# Editing a nanobody against dihydrofolate reductase

The target is dihydrofolate reductase from Aerococcaceae.

Target sequence: MIYFVYAQDLQGGIGFQGNLPWHLPNDLKFFKATTMGHTMLMGRKTFEAMDCRLLPGRKTIVMTQQANYGQDIAGLQVLHTVPEILALAESEDIYIIGGAQIFDLFWDQVDVIYRTVIEATFTCDTHVKNLDPKLWRLVKIEVYEKSPTNPYRHRIEVWVRLDKEERKGGLND

Starting nanobody, numbered sequentially rather than by an antibody scheme: QLQLVESGGGLVQAGGSMRLSCAASRNIADYEVGWHRQAPGKQRELVAKIVFTKTRYADSVKGRFTISRDNTKNTVYLQMNSLKVEDTAVYYCAASRYNSPPVYWGQGTQVTVSS

Backbone model:
């Protein structure tokens, strides 16, 4: 299966100048717990924003058009095409963590979205698409109040892509 | 906290059918649930997985096995058709939220397929 994992502001903003515009430890905890023991997929720019570091306990795939990218990085897998990723997704779960271009490439392929919505607006230059409720169903929501260590009210949402038969059944809440 | 109990295993002839059940101690509608199996001398492998309405199967069982759930009974099923001797294993139910630890496991149920 293909999963997205991301955090956004109220306007769909996910980044500014290659960085997260917020500090939210509870989102990082959720990200770690959700991706642990699984295969992560990210674009080259996202990987470089993480200082080219392989996160422990997770398999890392970078998707890029650069033919020889990362050949000197032990444990990194590099793939170049959407069909290669779709072939892997038949036998393992792929957790796509960004950036926006990689989300766009797999927008029509993603099965489940784990998103954090931060109940604030930040300056962002990078955005993710809205979820159309005709194509997506919200199946879980957990709300977290702000605290001294998590300075924003936020919610963790799970969305599932509806197939043609589920859409014929109308809206189920 | 969450308890899972598998049932429905036993002896069956090749070409036969069997249905396994995984009963949960509480509501698991928002859990990701998988059936795994472990044959003698082999590693435990995922057989089938259900994530809300999405399903995935191992290649070795596609078209023969069907995973389903009944959230009103807190139960997940594995319908196994056209059974082969190679399907002989202990079958385990596993559940987690957000596909994240902790993962809850049942005790397992033996399936033996005779030629």
């Amino acid at each position: 299966m293909i999963y997205f994992v991301y955090a956004q502001d109220l306007q769909g903003g996910i980044g500014f100048q290659g960085n997260l515009p917020w500090h939210l430890p509870n989102d990082l905890k959720f990200f770690k717990a959700t991706t642990m023991g699984h295969t992560m997929l990210m674009g080259r720019k996202t990987f470089e924003a993480m200082d080219c570091r392989l996160l422990p306990g997770r398999k890392t795939i970078v998707m890029t058009q650069q033919a020889n990218y990362g050949q000197d990085i032990a444990g990194l897998q590099v793939l170049h095409t959407v069909p290669e990723i779709l072939a892997l997704a038949e036998s393992e779960d792929i957790y796509i963590i960004g950036g926006a271009q990689i989300f766009d490439l797999f927008w029509d392929q993603v099965d489940v979205i784990y998103r954090t919505v931060i109940e604030a607006t930040f300056t962002c230059d990078t955005h993710v698409k809205n979820l159309d409720p005709k194509l997506w169903r919200l199946v879980k929501i957990e709300v977290y109040e702000k605290s001294p260590t998590n300075p924003y009210r936020h919610r963790i949402e799970v969305w599932v892509r509806l197939d043609k038969e589920e859409r014929k059944g109308g809206l189920n809440d | 906290q969450l308890q899972l109990v598998e049932s429905g295993g036993g002896l069956v002839q090749a070409g036969g059918s069997m249905r396994l059940s995984c009963a949960a101690s509480r509501n698991i509608a928002d859990y990701e649930v998988g059936w795994h199996r472990q044959a003698p001398g082999k590693q435990r492998e995922l057989v089938a997985k259900i994530v809300f309405t999405k399903t995935r199967y191992a290649d070795s069982v596609k078209g023969r096995f069907t995973i389903s759930r009944d959230n009103t009974k807190n139960t997940v099923y594995l319908q196994m058709n056209s059974l082969k001797v190679e399907d002989t294993a202990v079958y385990y139910c596993a559940a987690s939220r957000y596909n994240s630890p902790p993962v809850y496991w049942g005790q397992g149920t033996q399936v033996t397929v005779s030629s």

Every structure and binding effect described here is a computed prediction, not an experimental measurement.

## Step 1: D30R and F52Y

Q: The binder's D30, in CDR1, forms a salt bridge with target K140. Its F52, in CDR2, rests on target V139, V158 and V160. What do D30R and F52Y do?

A: Predicted binding is weaker, so the starting design remains the baseline. No reliable pose emerges, though putting a positive charge near target K140 may contribute.

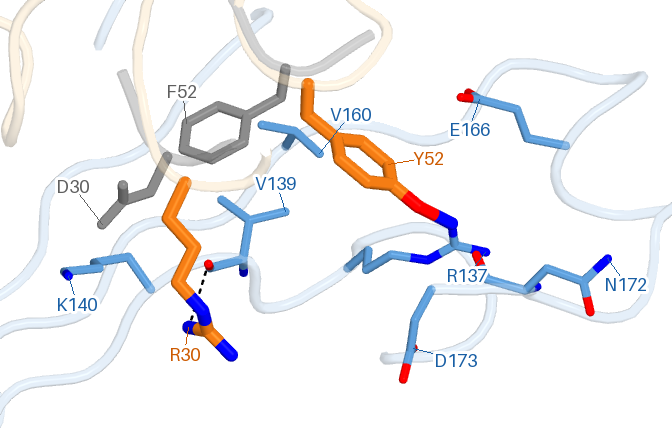
F52Y and D30R near target V139, K140 and V160, with old side chains gray, new ones orange and target residues blue. In every panel, a dashed line is a polar contact in that particular model; the description keeps to bonds found in a majority of the models.

## Step 2: V51L and Y98R

Q: Binder V51 touches target M1, while Y98, in CDR3, lies against target F30, Y114, K140, E142 and V158. How do V51L and Y98R fare?

A: The variant ranks lower and is dropped. Its placement is uncertain, but arginine may be a poor substitute for a ring on this partly hydrophobic patch.

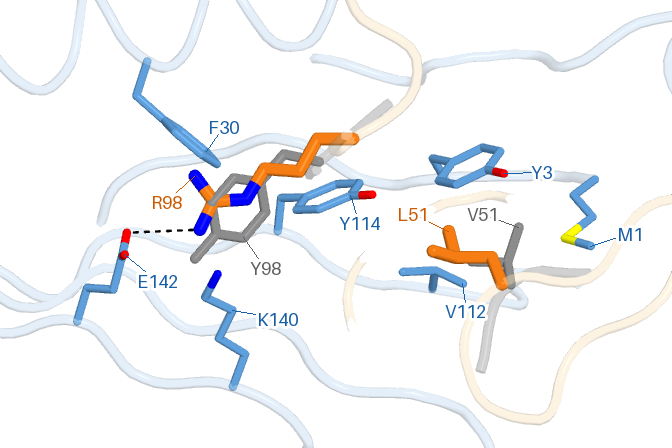
Y98R and V51L with target M1, F30, Y114, K140 and E142.

## Step 3: A29H and N99V

Q: Binder A29 has no consistent partner, and N99 hydrogen bonds to target Y95 and, through its own backbone, H38. What follows from A29H and N99V?

A: Predicted binding is much stronger, and both edits enter the baseline. The nanobody shifts, with H29 grazing target R137 and D173, and V99 brushing target F30, Y114 and K140. Binder D30 trades target K140 for a salt bridge with R137 and contact with V139. Binder K49 gains target M1, while binder E32 loses its hydrogen bond to target Y114. Valine may suit its aromatic neighbors, but neither edit can be credited alone.

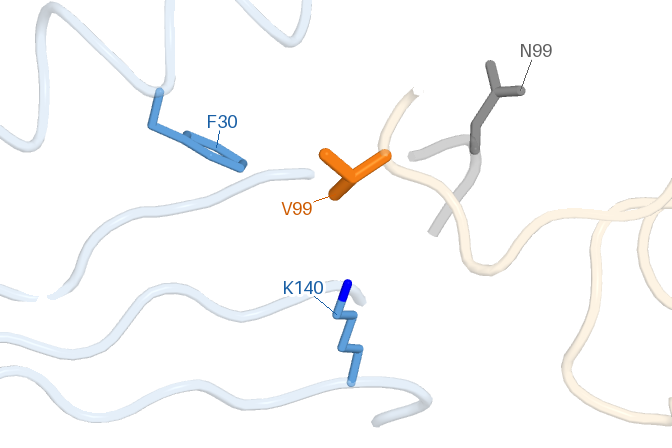
N99V beside target F30 and K140, with the old binder laid onto the new pose.

## Step 4: E32D and T53D

Q: Binder E32 now hydrogen bonds to target Y3 and sits near the similarly charged D93. Binder T53 hydrogen bonds to target D163 and touches E166. What about E32D with T53D?

A: This is a far poorer predicted binder, and the baseline stands. There is no dependable pose, but an aspartate at 53 would plausibly be repelled by the target's acidic D163 and E166.

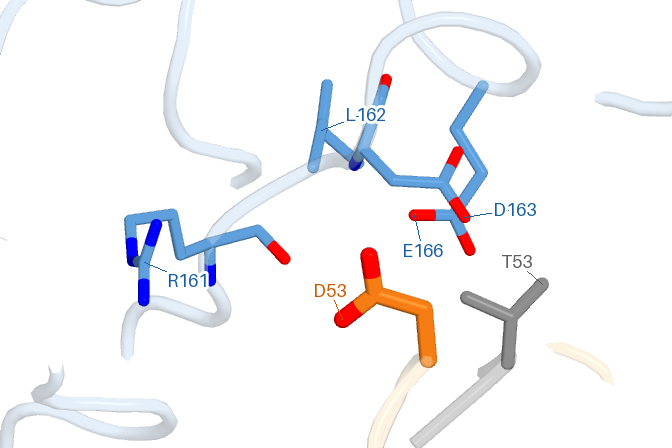
T53D near target D163 and E166, with the variant laid onto the earlier pose.

## Step 5: T55M and R56Y

Q: In CDR2, T55 only skims target M1. Binder R56 contacts target M1, E90, S91 and E92, hydrogen bonds to the S91 backbone and forms a salt bridge with D93. How do T55M and R56Y compare?

A: They rank far lower and are discarded. The complex cannot be placed with confidence. Losing a positive charge beside so many acidic residues is a likely cost.

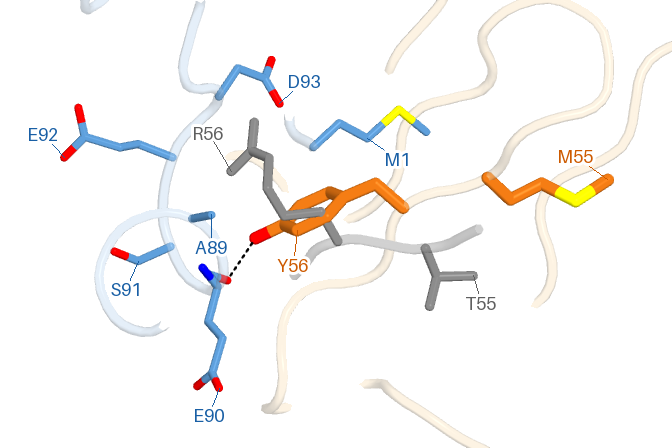
R56Y and T55M with target M1, E90, S91, E92 and D93.

## Step 6: F52M

Q: Binder F52 now spreads across target R137, V139, V160, L162 and E166. What does F52M do by itself?

A: It gives a better predicted binder and joins the baseline. M52 keeps to target R137 and V160, and binder V99 settles against target F30. A slimmer, flexible side chain may fit here more comfortably than a ring, even though it touches less.

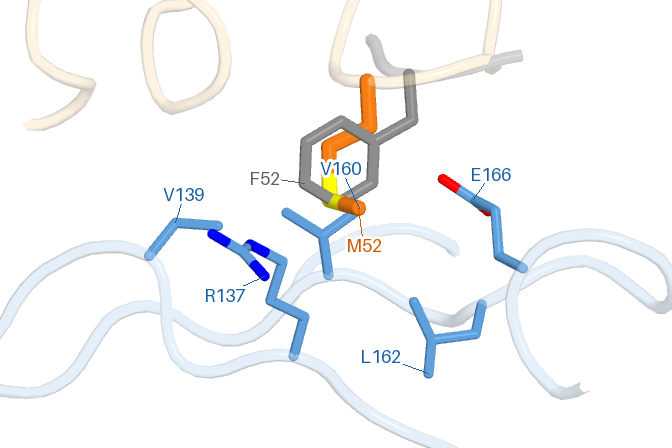
F52M among target R137, V139, V160, L162 and E166.

## Step 7: R56Y and R97K

Q: Binder R56 still pairs with target D93. In CDR3, R97 hydrogen bonds to the target's V139 backbone and lies against K140, also bonding to it through its own backbone. What happens with R56Y and R97K?

A: Predicted binding is much weaker, so neither stays. Y56 holds on to target S91 but loses the salt bridge, and K97 touches target K140 without either hydrogen bond. Binder K54 also loses its bond to the target's R161 backbone. These missing polar links probably account for the drop.

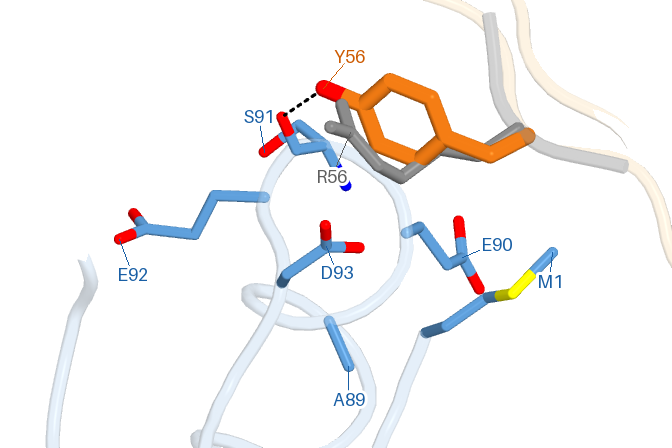
R56Y beside target M1, S91, E92 and D93.

## Step 8: H29A and E32D

Q: In the baseline, H29 leans on target L171, and binder E32 just reaches target Y3. Where do H29A and E32D lead?

A: The design ranks far lower and is set aside. No trustworthy pose results, and such modest original contacts do not explain the size of the loss.

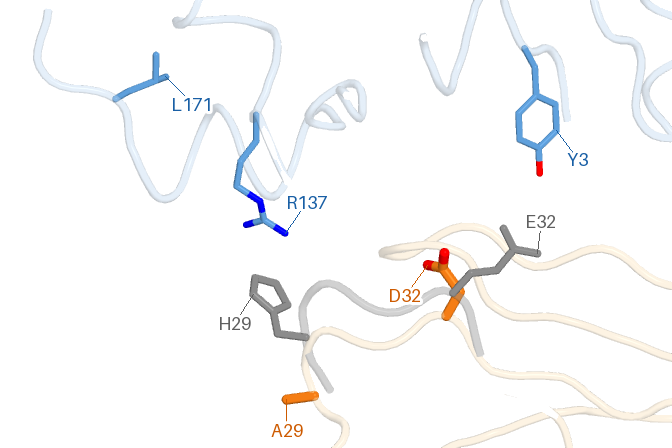
H29A and E32D with target Y3, R137 and L171.

## Step 9: M52Y and T53F

Q: Binder M52 touches target R137 and V160, and binder T53 hydrogen bonds to target D163. What is the effect of M52Y and T53F?

A: The result is a much poorer predicted binder, leaving the baseline unchanged. Y52 meets target V139 and V160, while F53 covers target R137, V160, L162 and E166. The D163 bond disappears, and binder V51 loses target V160. Adjacent rings may crowd the loop.

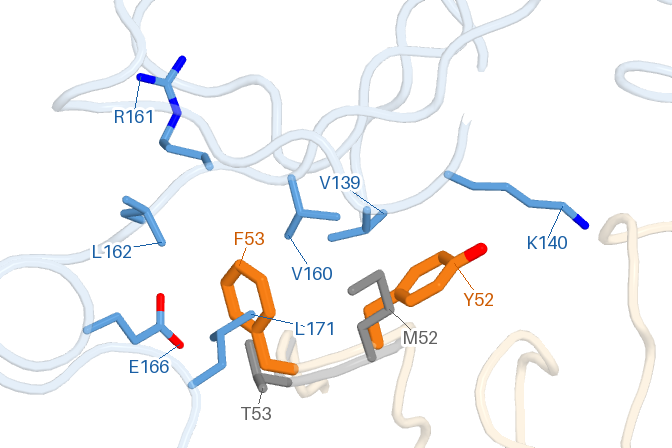
T53F and M52Y near target V139, V160, L162 and E166, with the old binder laid onto the new pose.

## Step 10: V51Y and K54Y

Q: Binder V51 and K54 both contact target M1 and V160. K54 also reaches target D111 and hydrogen bonds to the R161 backbone. How do V51Y and K54Y perform?

A: Predicted binding is far weaker, and both are dropped. No clear pose is available, but the tyrosines may be too bulky, and Y54 lacks lysine's charge beside target D111.

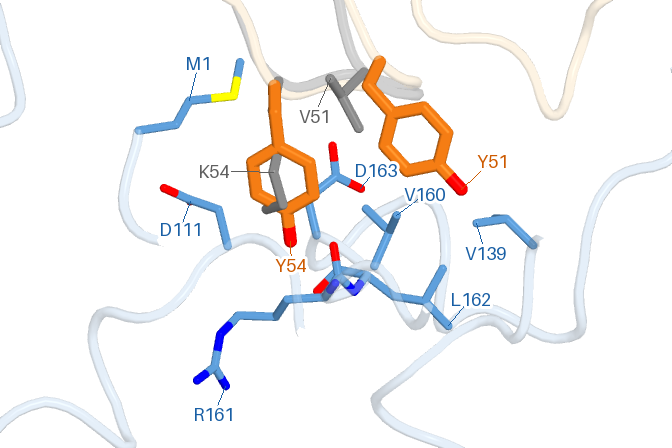
K54Y and V51Y near target M1, D111, V160 and R161, with the variant laid onto the earlier pose.

## Step 11: H29K and M52Y

Q: Binder H29 rests on target L171, and binder M52 on target R137 and V160. What comes of H29K with M52Y?

A: The pair ranks far below the baseline and is not kept. K29 presses against target R137, bringing positive charges together. Y52 keeps methionine's partners and adds target L162 and E166. Repulsion, ring bulk or both could be responsible.

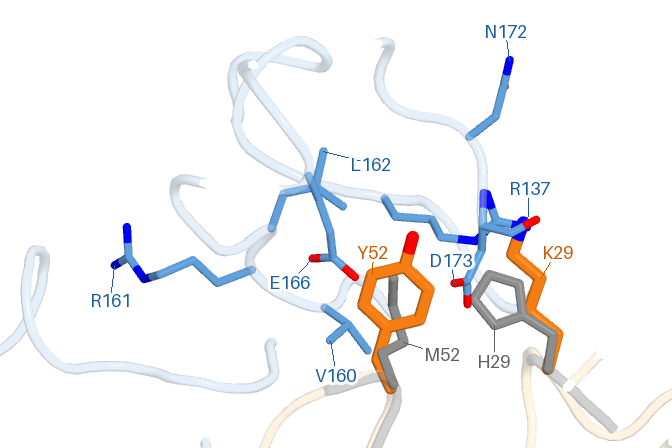
M52Y and H29K with target R137, V160, L162 and E166.

## Step 12: E32S

Q: Binder E32 makes only glancing contact with target Y3. What does E32S change?

A: Predicted binding becomes much weaker, so glutamate stays. S32 has no persistent target contact. This single edit shows that the position matters, although the contacts do not reveal why.

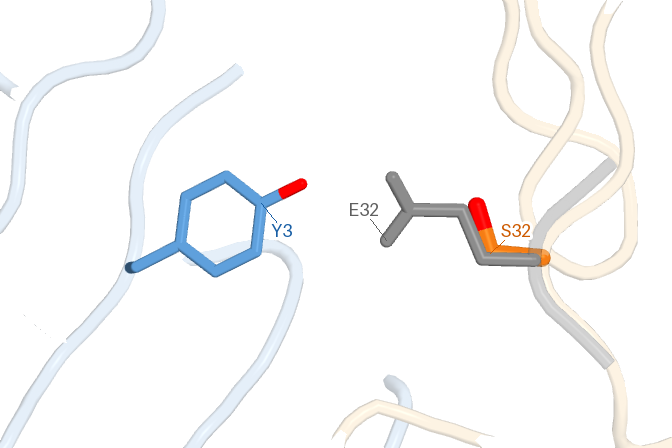
E32S beside target Y3.

## Step 13: M52Y and K54R

Q: Binder M52 sits on target R137 and V160, while binder K54 runs along target M1, D111, V160 and R161. How do M52Y and K54R turn out?

A: They make a far poorer predicted binder, and the baseline holds. Y52 again adds target L162 and E166. Salt bridges form from binder R54 to target D111 and from binder K62 to target E90. However, R54 leaves target M1 and V160 and brings its charge near R161. That trade may hurt, as may the tyrosine.

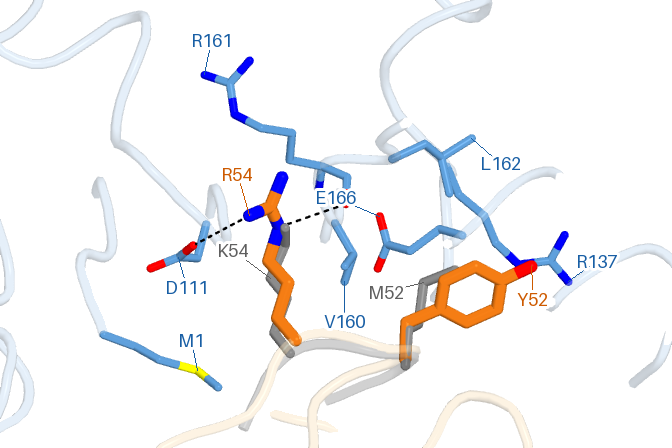
K54R and M52Y with target M1, D111, R137, V160 and R161.

## Step 14: M52Y

Q: With binder M52 still against target R137 and V160, what does M52Y do alone?

A: It ranks far lower, and methionine is retained. Y52 contacts target R137, V139 and V160 and hydrogen bonds to R137, but binder K54 loses its bond to the target's R161 backbone. A rigid ring probably fits this spot poorly, which could also explain much of the loss in steps 9, 11 and 13.

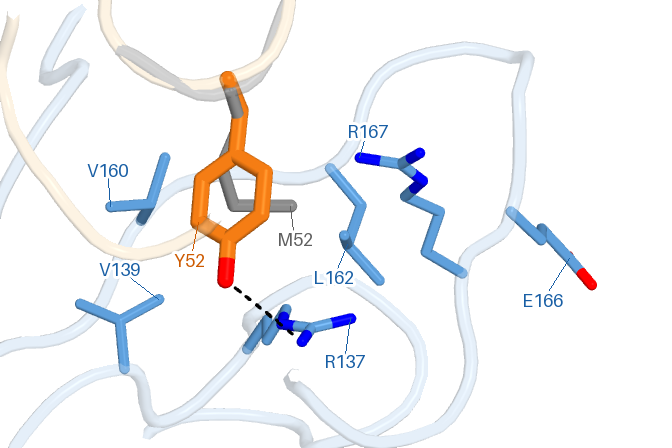
M52Y among target R137, V139 and V160.

## Step 15: H29K and T53F

Q: Binder H29 touches target L171, while binder T53 bonds to target D163 and contacts E166. What results from H29K and T53F?

A: Predicted binding is weaker, and neither is carried forward. K29 sits near the positive target R137, and F53 merely grazes target L162. Binder K49 loses target M1, and binder K54 lets go of target R161. Charge repulsion and lost hydrogen bonds are both plausible causes.

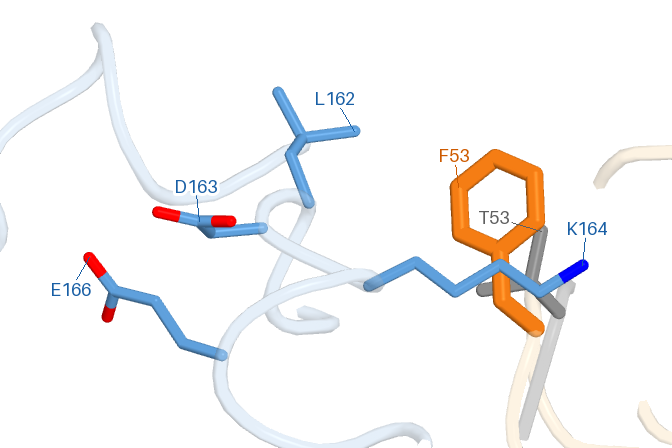
T53F near target L162, D163 and E166.

## Step 16: H29D and V51I

Q: Binder H29 lies against target L171, and binder V51 against target M1 and V160. What do H29D and V51I bring?

A: The variant ranks higher and becomes the baseline. I51 keeps valine's partners and adds target V112, while D29 has no stable contact. Isoleucine's extra carbon may fill the hydrophobic patch better, and a negative charge may suit the vicinity of target R137, but the two effects are not separated.

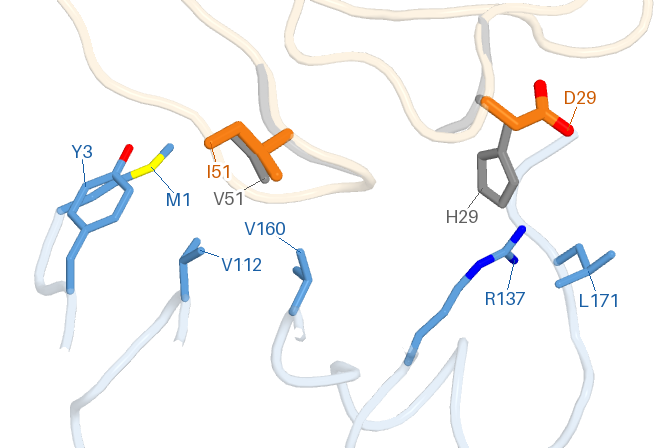
V51I and H29D with target M1, V112, R137, V160 and L171.

## What this target wants from a binder

The best design comes from step 16 and carries A29D, V51I, F52M and N99V relative to the start. It is a far better predicted binder, with a confidently modelled interface.

Final sequence: QLQLVESGGGLVQAGGSMRLSCAASRNIDDYEVGWHRQAPGKQRELVAKIIMTKTRYADSVKGRFTISRDNTKNTVYLQMNSLKVEDTAVYYCAASRYVSPPVYWGQGTQVTVSS

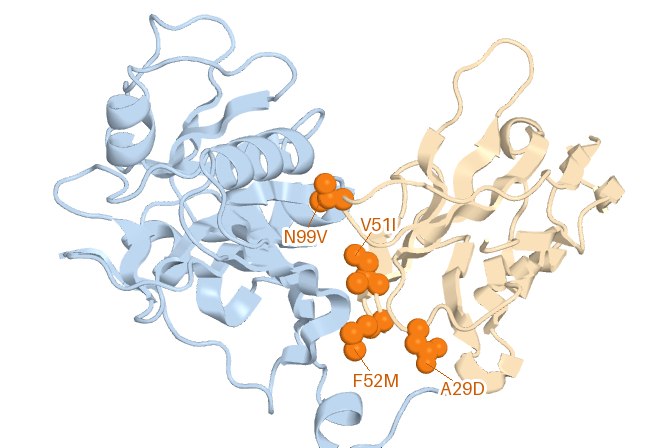
The whole final complex, with the target pale blue, the binder pale orange and side chains that differ from the start as orange spheres.

The predictions favor a CDR2 that combines non-aromatic packing with polar anchors. Binder I51 covers target M1, V112 and V160, with flexible M52 alongside. A small hydroxyl-bearing side chain, T53, hydrogen bonds to target D163 and E166. Positive side chains meet the target's acids: binder K49 and R56 pair with D93, and binder K54 with D111.

In CDR3, the favored design sets aromatic Y98 against target Y114, V139 and V158, and small, hydrophobic V99 against target F30, A33, T34 and Y114. Binder R97 hydrogen bonds to the target's V139 backbone. In CDR1, acidic D30 pairs with target R137, and glutamate is strongly preferred over serine at 32 despite its sparse contacts.

The clearest edits to avoid are M52Y and E32S, each of which ranks far lower alone. Paired edits also suggest avoiding rings at binder positions 51, 53, 54 and 56, positive charges at 29, 30 and 98, and aspartate at 32 or 53. Extra contacts are no guarantee of stronger predicted binding, and the predictions favor modest hydrophobic adjustments that preserve CDR2's polar anchors.